# Design review of a minibinder against rice Expansin-B6

The target was the expansin-like EG45 domain of Expansin-B6 from Oryza sativa subsp. japonica.

Target sequence: GGACGFKNVNQYPFSSMTSCGNEPIFKDGKGCGSCYQIRCNKDPSCSGNIETVIITDMNYYPVARYHFDLSGTAFGAMAKPGLNDKLRHSGIIDIQFRRVPCNYPGL

Starting binder sequence: GVVLLMPKGATFENGTLIFDNRIRIVPEGMTAEEAYKELSPEEKKQMEEFEKMFEKFMKMMEEMERQ

This is the structural model for those sequences.
């Protein structure tokens, strides 16, 4: 699914750990299949876990500059169990991210 | 959910850059474009500086991948 043509990103190996990226991240399709580690560890609702998301879709141009549109599963992974909604309503939180190699079977 | 990346800095760790960002979590029902318009001029300037740094980093990664 999505602009990158991946099939059923909800199944193994992606298991819904996906995100859209805007044009600078998506890069006319060259950003397809790129992986980013993300972590939220400052807000009390953050899990502190390092999670990996894969870029599978593009947001409409022209939107705000650099942004991710994390799947519900990917966003939820940044929160402690039961605190997803609390984290969503924090407004502004600190996170870390970096580009990493993907380690998905068949890619 | 949409998150806007607002840079705070970067650290070098294990041979790679880790970007420290403050993110604005965009409320349900608001677009990323609408949320961007609410940023102060200072915040927009910080995003522009981040974009320059990130582009340089991405070019470096592309160079390394091409060999």
């Amino acid at each position: 699914g999505g602009a990158c043509g991946f099939k059923n990103v909800n199944q193994y190996p992606f298991s819904s750990m996906t995100s859209c990226g805007n044009e600078p991240i998506f890069k006319d399709g060259k950003g397809c299949g790129s992986c980013y580690q993300i972590r939220c560890n400052k807000d009390p609702s953050c899990s502190g876990n390092i999670e990996t998301v894969i870029i599978t879709d593009m947001n409409y141009y022209p939107v705000a500059r650099y942004h991710f549109d994390l799947s519900g599963t990917a966003f939820g992974a940044m929160a402690k169990p039961g605190l997803n909604d609390k984290l969503r309503h924090s407004g502004i939180i600190d996170i870390q991210f970096r580009r990493v190699p993907c380690n998905y079977p068949g890619l | 959910g949409v998150v806007l990346l607002m840079p705070k800095g970067a650290t070098f760790e294990n041979g790679t850059l880790i970007f420290d960002n403050r993110i604005r979590i965009v409320p349900e029902g608001m677009t990323a474009e609408e949320a961007y318009k609410e940023l102060s001029p200072e915040e927009k300037k910080q995003m522009e500086e981040f974009e320059k740094m990130f582009e340089k980093f991405m070019k470096m990664m592309e160079e390394m991948e091409r060999q």

All structures and effects on binding were computed rather than measured, and may be mistaken.

## G1F

G1F, at the start of the binder's first strand, reduced predicted binding. Neither the starting design nor this mutant could be placed reliably on the target, so no contact explained the cost of the aromatic ring. The starting design remained the baseline.

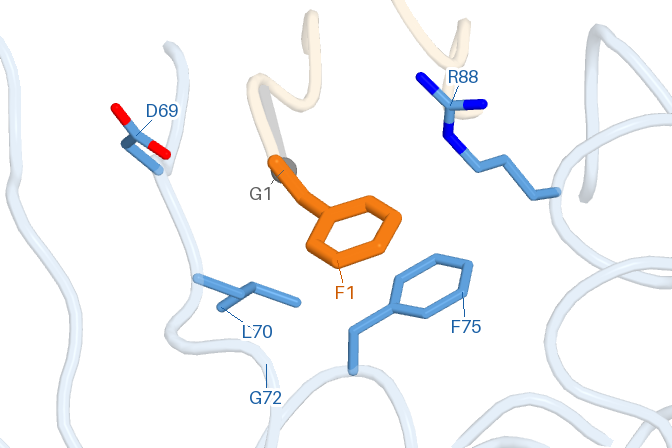
G1F, with the old residue in gray, the new one in orange, and target D69, L70, G72, F75 and R88 in blue. The close-ups each come from a single predicted structure, whose polar contacts are dashed; the text follows the consensus of the predictions, so the two can differ.

## G1K

With G1K, predicted binding was essentially unchanged. The binder's position stayed uncertain with a flexible, positively charged side chain here, and the mutation was not kept.

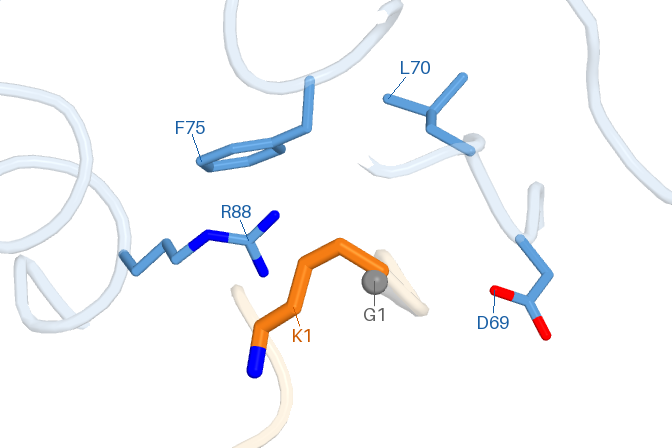
G1K beside target D69, L70, F75 and R88.

## A32P/F57Y

A32P/F57Y improved predicted binding and became the baseline. The binder, previously without a dependable placement, now formed a defined complex. P32 in its first helix lay against target Y61 and H67, and Y57 in its second helix against target R99.

Proline often sits well on aromatic rings, and tyrosine offers arginine both a ring and a polar hydroxyl. Either could have helped, but neither mutation was tested alone.

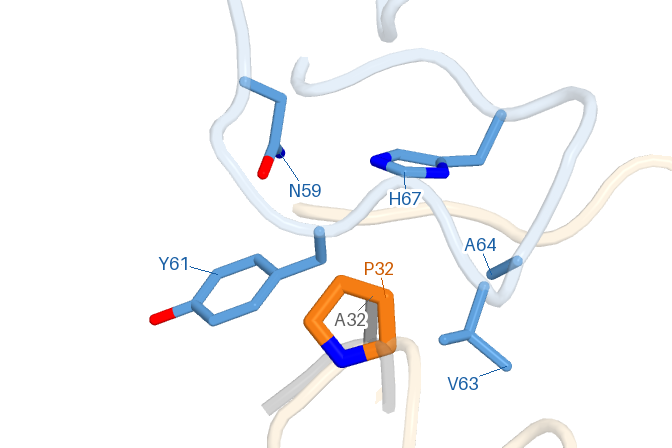
A32P with target N59, Y61, V63, A64 and H67.

## I25F

Predicted affinity decreased with I25F, which was discarded. In the baseline, binder I25 on the second strand nestled among target F75, R88 and I93 and made a backbone hydrogen bond to target G91. The mutant had no reliable placement, suggesting that a rigid ring was too bulky for this site despite being hydrophobic.

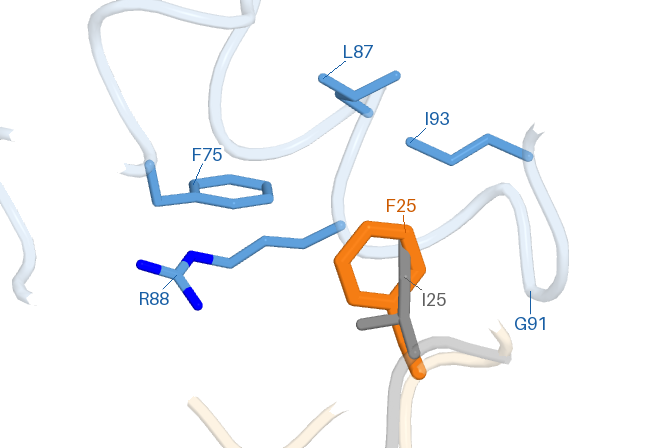
I25F among target F75, L87, R88, G91 and I93.

## I23D/F50V

The I23D/F50V mutant was expected to be a much weaker binder and was dropped. Binder I23 had paired its backbone with target I93 and rested its side chain on target I93 and I95. Binder F50, in the second helix, had contacted target F97.

The mutant lost its defined position. A charge on a hydrophobic strand surface and a smaller helix side chain were both plausible causes, and their effects could not be separated.

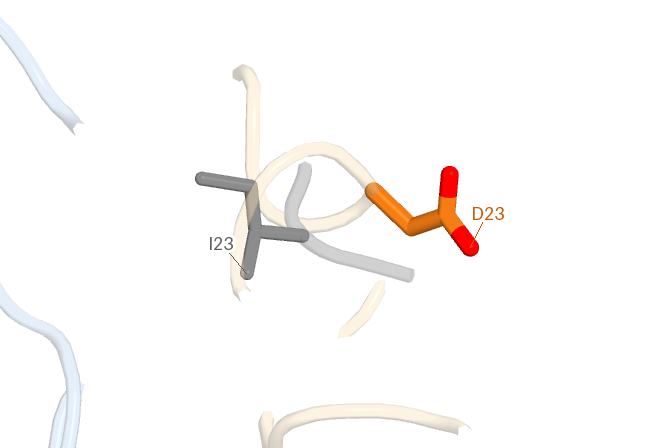
I23D, with the previous binder superimposed on the mutant's pose.

## N21L

N21L increased predicted affinity and was carried forward. On the second strand, binder N21 had made a backbone hydrogen bond to target I95 and touched target F97. Leucine preserved both interactions and added packing against I95.

A nonpolar side chain probably suited these two hydrophobic neighbors better than an amide. The gain came even though binder L5 lost contact with target F97, and binder I18 and D20 with target Q96.

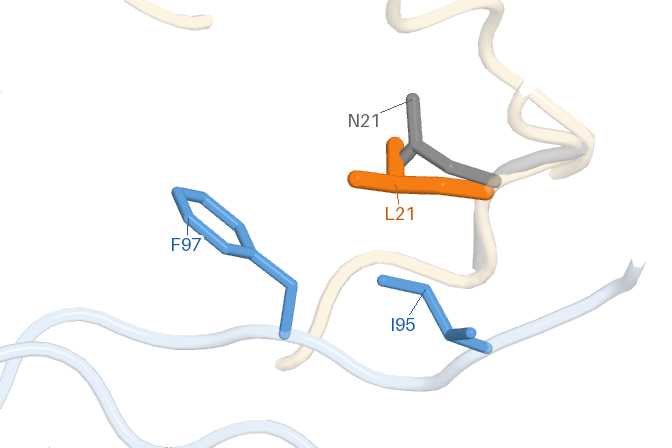
N21L next to target I95 and F97.

## I25P

I25P left predicted binding about the same, and the baseline kept isoleucine. Proline maintained contact with target F75, R88 and I93 but, having no backbone NH, lost the hydrogen bond to target G91. Binder V2 and V3 gained contacts, while the salt bridge from binder R22 to target D94 was among those lost. A compact nonpolar side chain seemed to matter more here than the backbone bond.

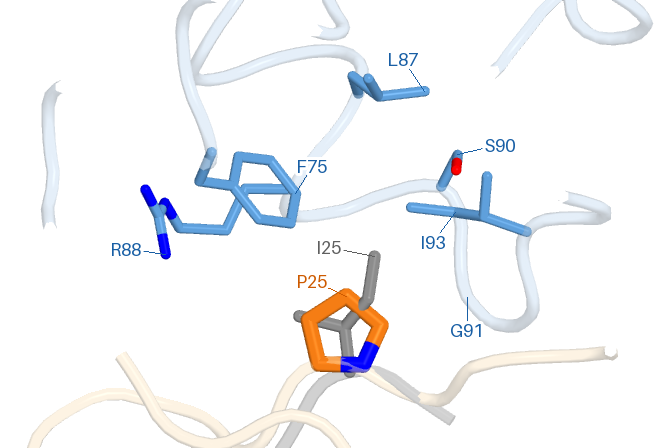
I25P among target F75, L87, R88, G91 and I93.

## L5M/Q46E

L5M/Q46E made no appreciable difference to predicted affinity and was not adopted. On the first strand, binder L5 had touched target F68, and methionine reached target H67 as well. Binder position 46, in the second helix, had no persistent contact in either form. Gains elsewhere, including a salt bridge from binder E28 to target R88, may have been offset by lost bonds to target D94 and R98.

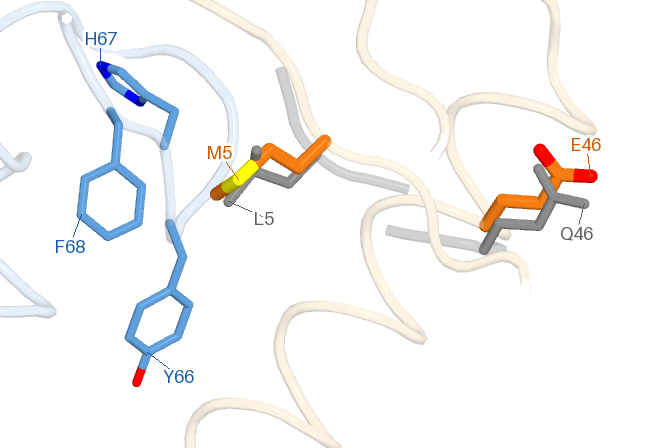
L5M/Q46E with target Y66, H67 and F68.

## L5M/E38K

Predicted binding was reduced by L5M/E38K, so the baseline stood. This time binder M5 gave up leucine's contact with target F68 and only grazed target Y66, while binder G1 lost its hydrogen bonds to target D69 and L70.

Binder position 38, in the first helix, made no lasting contact before or after. The first strand appeared to have shifted, but an indirect effect of the charge reversal could not be separated from that of methionine.

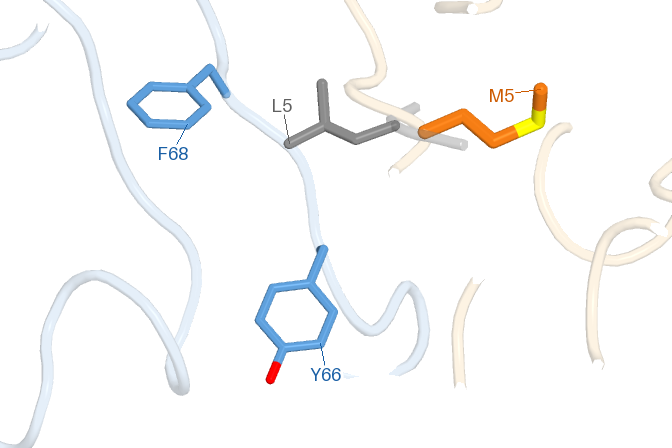
L5M beside target Y66 and F68.

## I25Y/E28K

I25Y/E28K sharply decreased predicted affinity and was rejected. Binder I25 had fitted against target F75, R88, G91 and I93, whereas binder E28, in a loop, had no consistent partner. The mutant could not be positioned with confidence. Crowding by an aromatic ring would agree with I25F, although the charge reversal may have contributed.

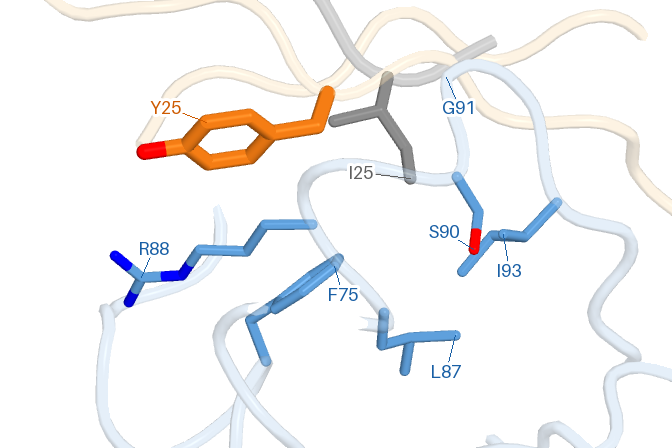
I25Y among target F75, L87, R88, G91 and I93.

## R22K/P32A

R22K/P32A was expected to give a weaker binder and was set aside. On the second strand, lysine reproduced arginine's contact with target I92 and its salt bridge to target D94. Alanine at binder position 32 still touched target H67 but no longer reached target Y61.

That loss hinted that proline's ring was useful. However, the pair was not split, and binder G1, K8 and I25 also lost contacts.

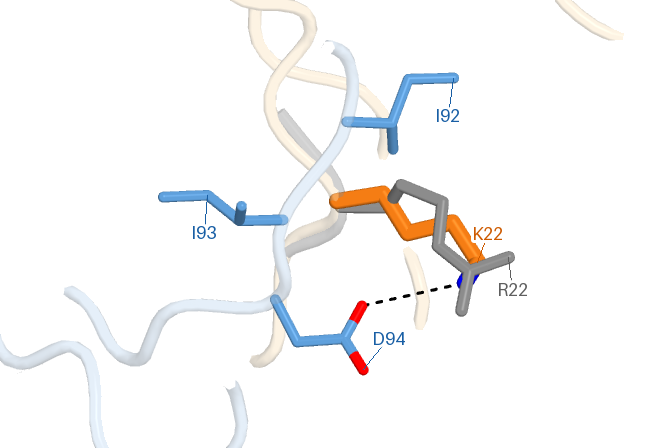
R22K alongside target I92, I93 and D94.

## E13G/M58Q

Predicted binding held roughly level with E13G/M58Q, and neither mutation was retained. Binder E13, on the first strand, had only brushed target R98, and glycine made no regular contact. In the second helix, binder M58 had leaned on target R99, whereas glutamine merely skimmed it and several neighbors. Neither original side chain seemed essential, though new contacts such as binder V3 with target L70 may have compensated.

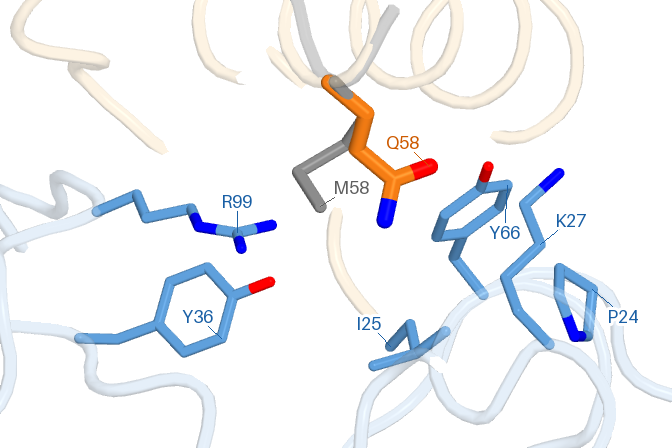
M58Q with target P24, I25, K27, Y36, Y66 and R99.

## V2R/E55F

V2R/E55F reduced predicted binding and was not kept. Binder V2, on the first strand, had rested against target H67 and D69. Arginine left H67, forming a salt bridge with D69 and a hydrogen bond to target Y61. In the second helix, phenylalanine exchanged binder E55's hydrogen bond to target Y66 for packing against target P24 and Y66.

Hydrogen bonds from binder G1 to target D69 and binder T16 to target R98 also disappeared. The new interactions apparently did not repay those displaced, though neither mutation could be blamed alone.

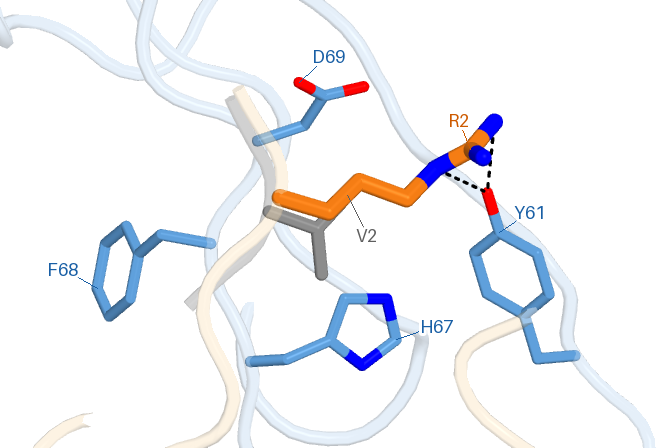
V2R near target Y61, H67, F68 and D69.

## L5M/A10K

With L5M/A10K, predicted affinity increased, and the mutant became the baseline. Binder M5 kept leucine's contact with target F68 and also reached target F97, as a flexible nonpolar chain can between aromatic rings. Binder position 10, also on the first strand, did not consistently engage the target as alanine or lysine.

The added packing may have helped, but L5M had brought no gain alongside Q46E or E38K. The benefit therefore belonged to the pair, and the contacts did not explain lysine's part.

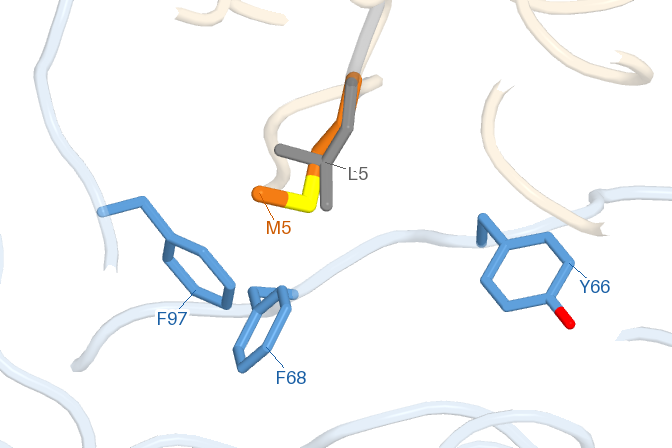
L5M with target Y66, F68 and F97.

## I25Q

The I25Q mutant was expected to bind more weakly, so isoleucine stayed. Glutamine retained the backbone bond to target G91 and added hydrogen bonds to the backbone of target L87 and R88, but lost contact with target I93. Binder L21 also slipped away from target I95. The new bonds probably could not repay the lost packing and the cost of removing water from an amide.

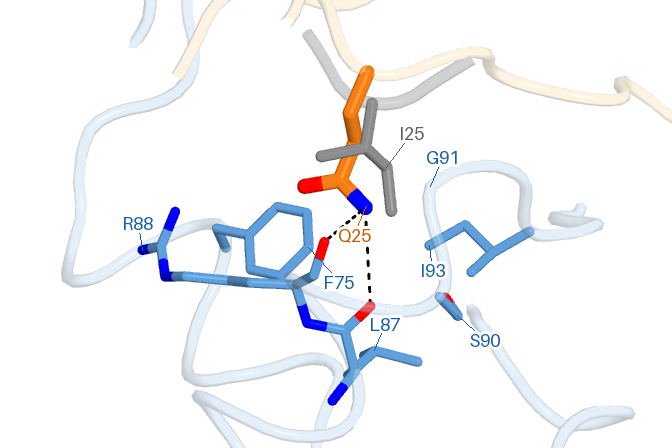
I25Q among target F75, L87, R88, G91 and I93.

## G1H

G1H left predicted binding effectively unchanged and was not carried forward. Histidine kept glycine's backbone pairing with target L70, and added a backbone hydrogen bond to target D69 and contact with target F75. Losses elsewhere, including binder L21 with target I95 and binder P32 with target H67, may have canceled any benefit.

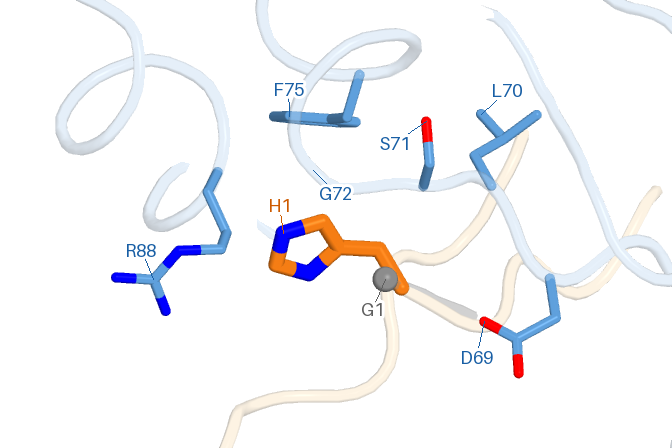
G1H beside target D69, L70, S71, G72, F75 and R88.

## The resulting design: L5M/A10K/N21L/A32P/F57Y

The best design combined A32P/F57Y, N21L and L5M/A10K. It was expected to be a far stronger binder than the starting design, although confidence in its modelled interface was only moderate.

Final binder sequence: GVVLMMPKGKTFENGTLIFDLRIRIVPEGMTPEEAYKELSPEEKKQMEEFEKMFEKYMKMMEEMERQ

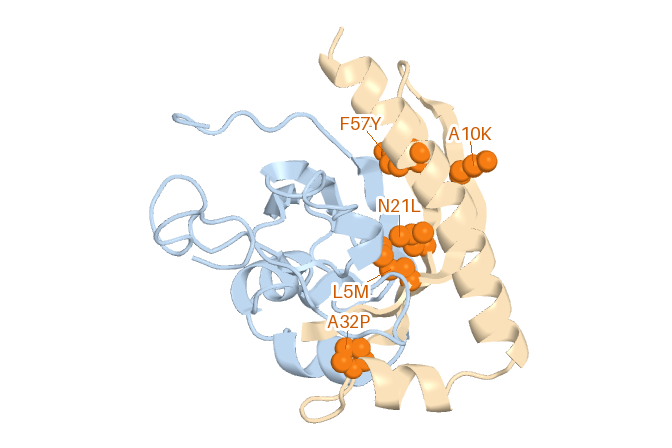
The whole complex, with the target in pale blue, the binder in pale orange and the side chains that differ from the start as orange spheres.

## What the predictions favored

The predictions favored backbone pairing along two stretches of the target. Binder G1 and V3 paired with target L70 and F68, while binder F19, L21, I23 and I25 paired with target F97, I95, I93 and G91. Nonpolar side chains suited this surface, most clearly leucine at binder position 21 and a compact isoleucine or proline at 25. Support for binder I23 and M5 came only from double mutants.

The helices extended the interface, with binder P32 against target Y61 and H67, aromatic binder F50 and F54 around target Y66, and binder Y57 against target R99. Among the polar contacts, binder K8 and R22 met target D94, and binder E51, E55 and E65 met target R65, Y66 and R99, respectively. Their individual value was not established.

The predictions argued against aromatic residues or glutamine at binder position 25 and, less certainly, against a charge at 23, a smaller side chain at 50 or alanine at 32. They did not favor adding hydrogen bonds or salt bridges at the expense of existing nonpolar packing.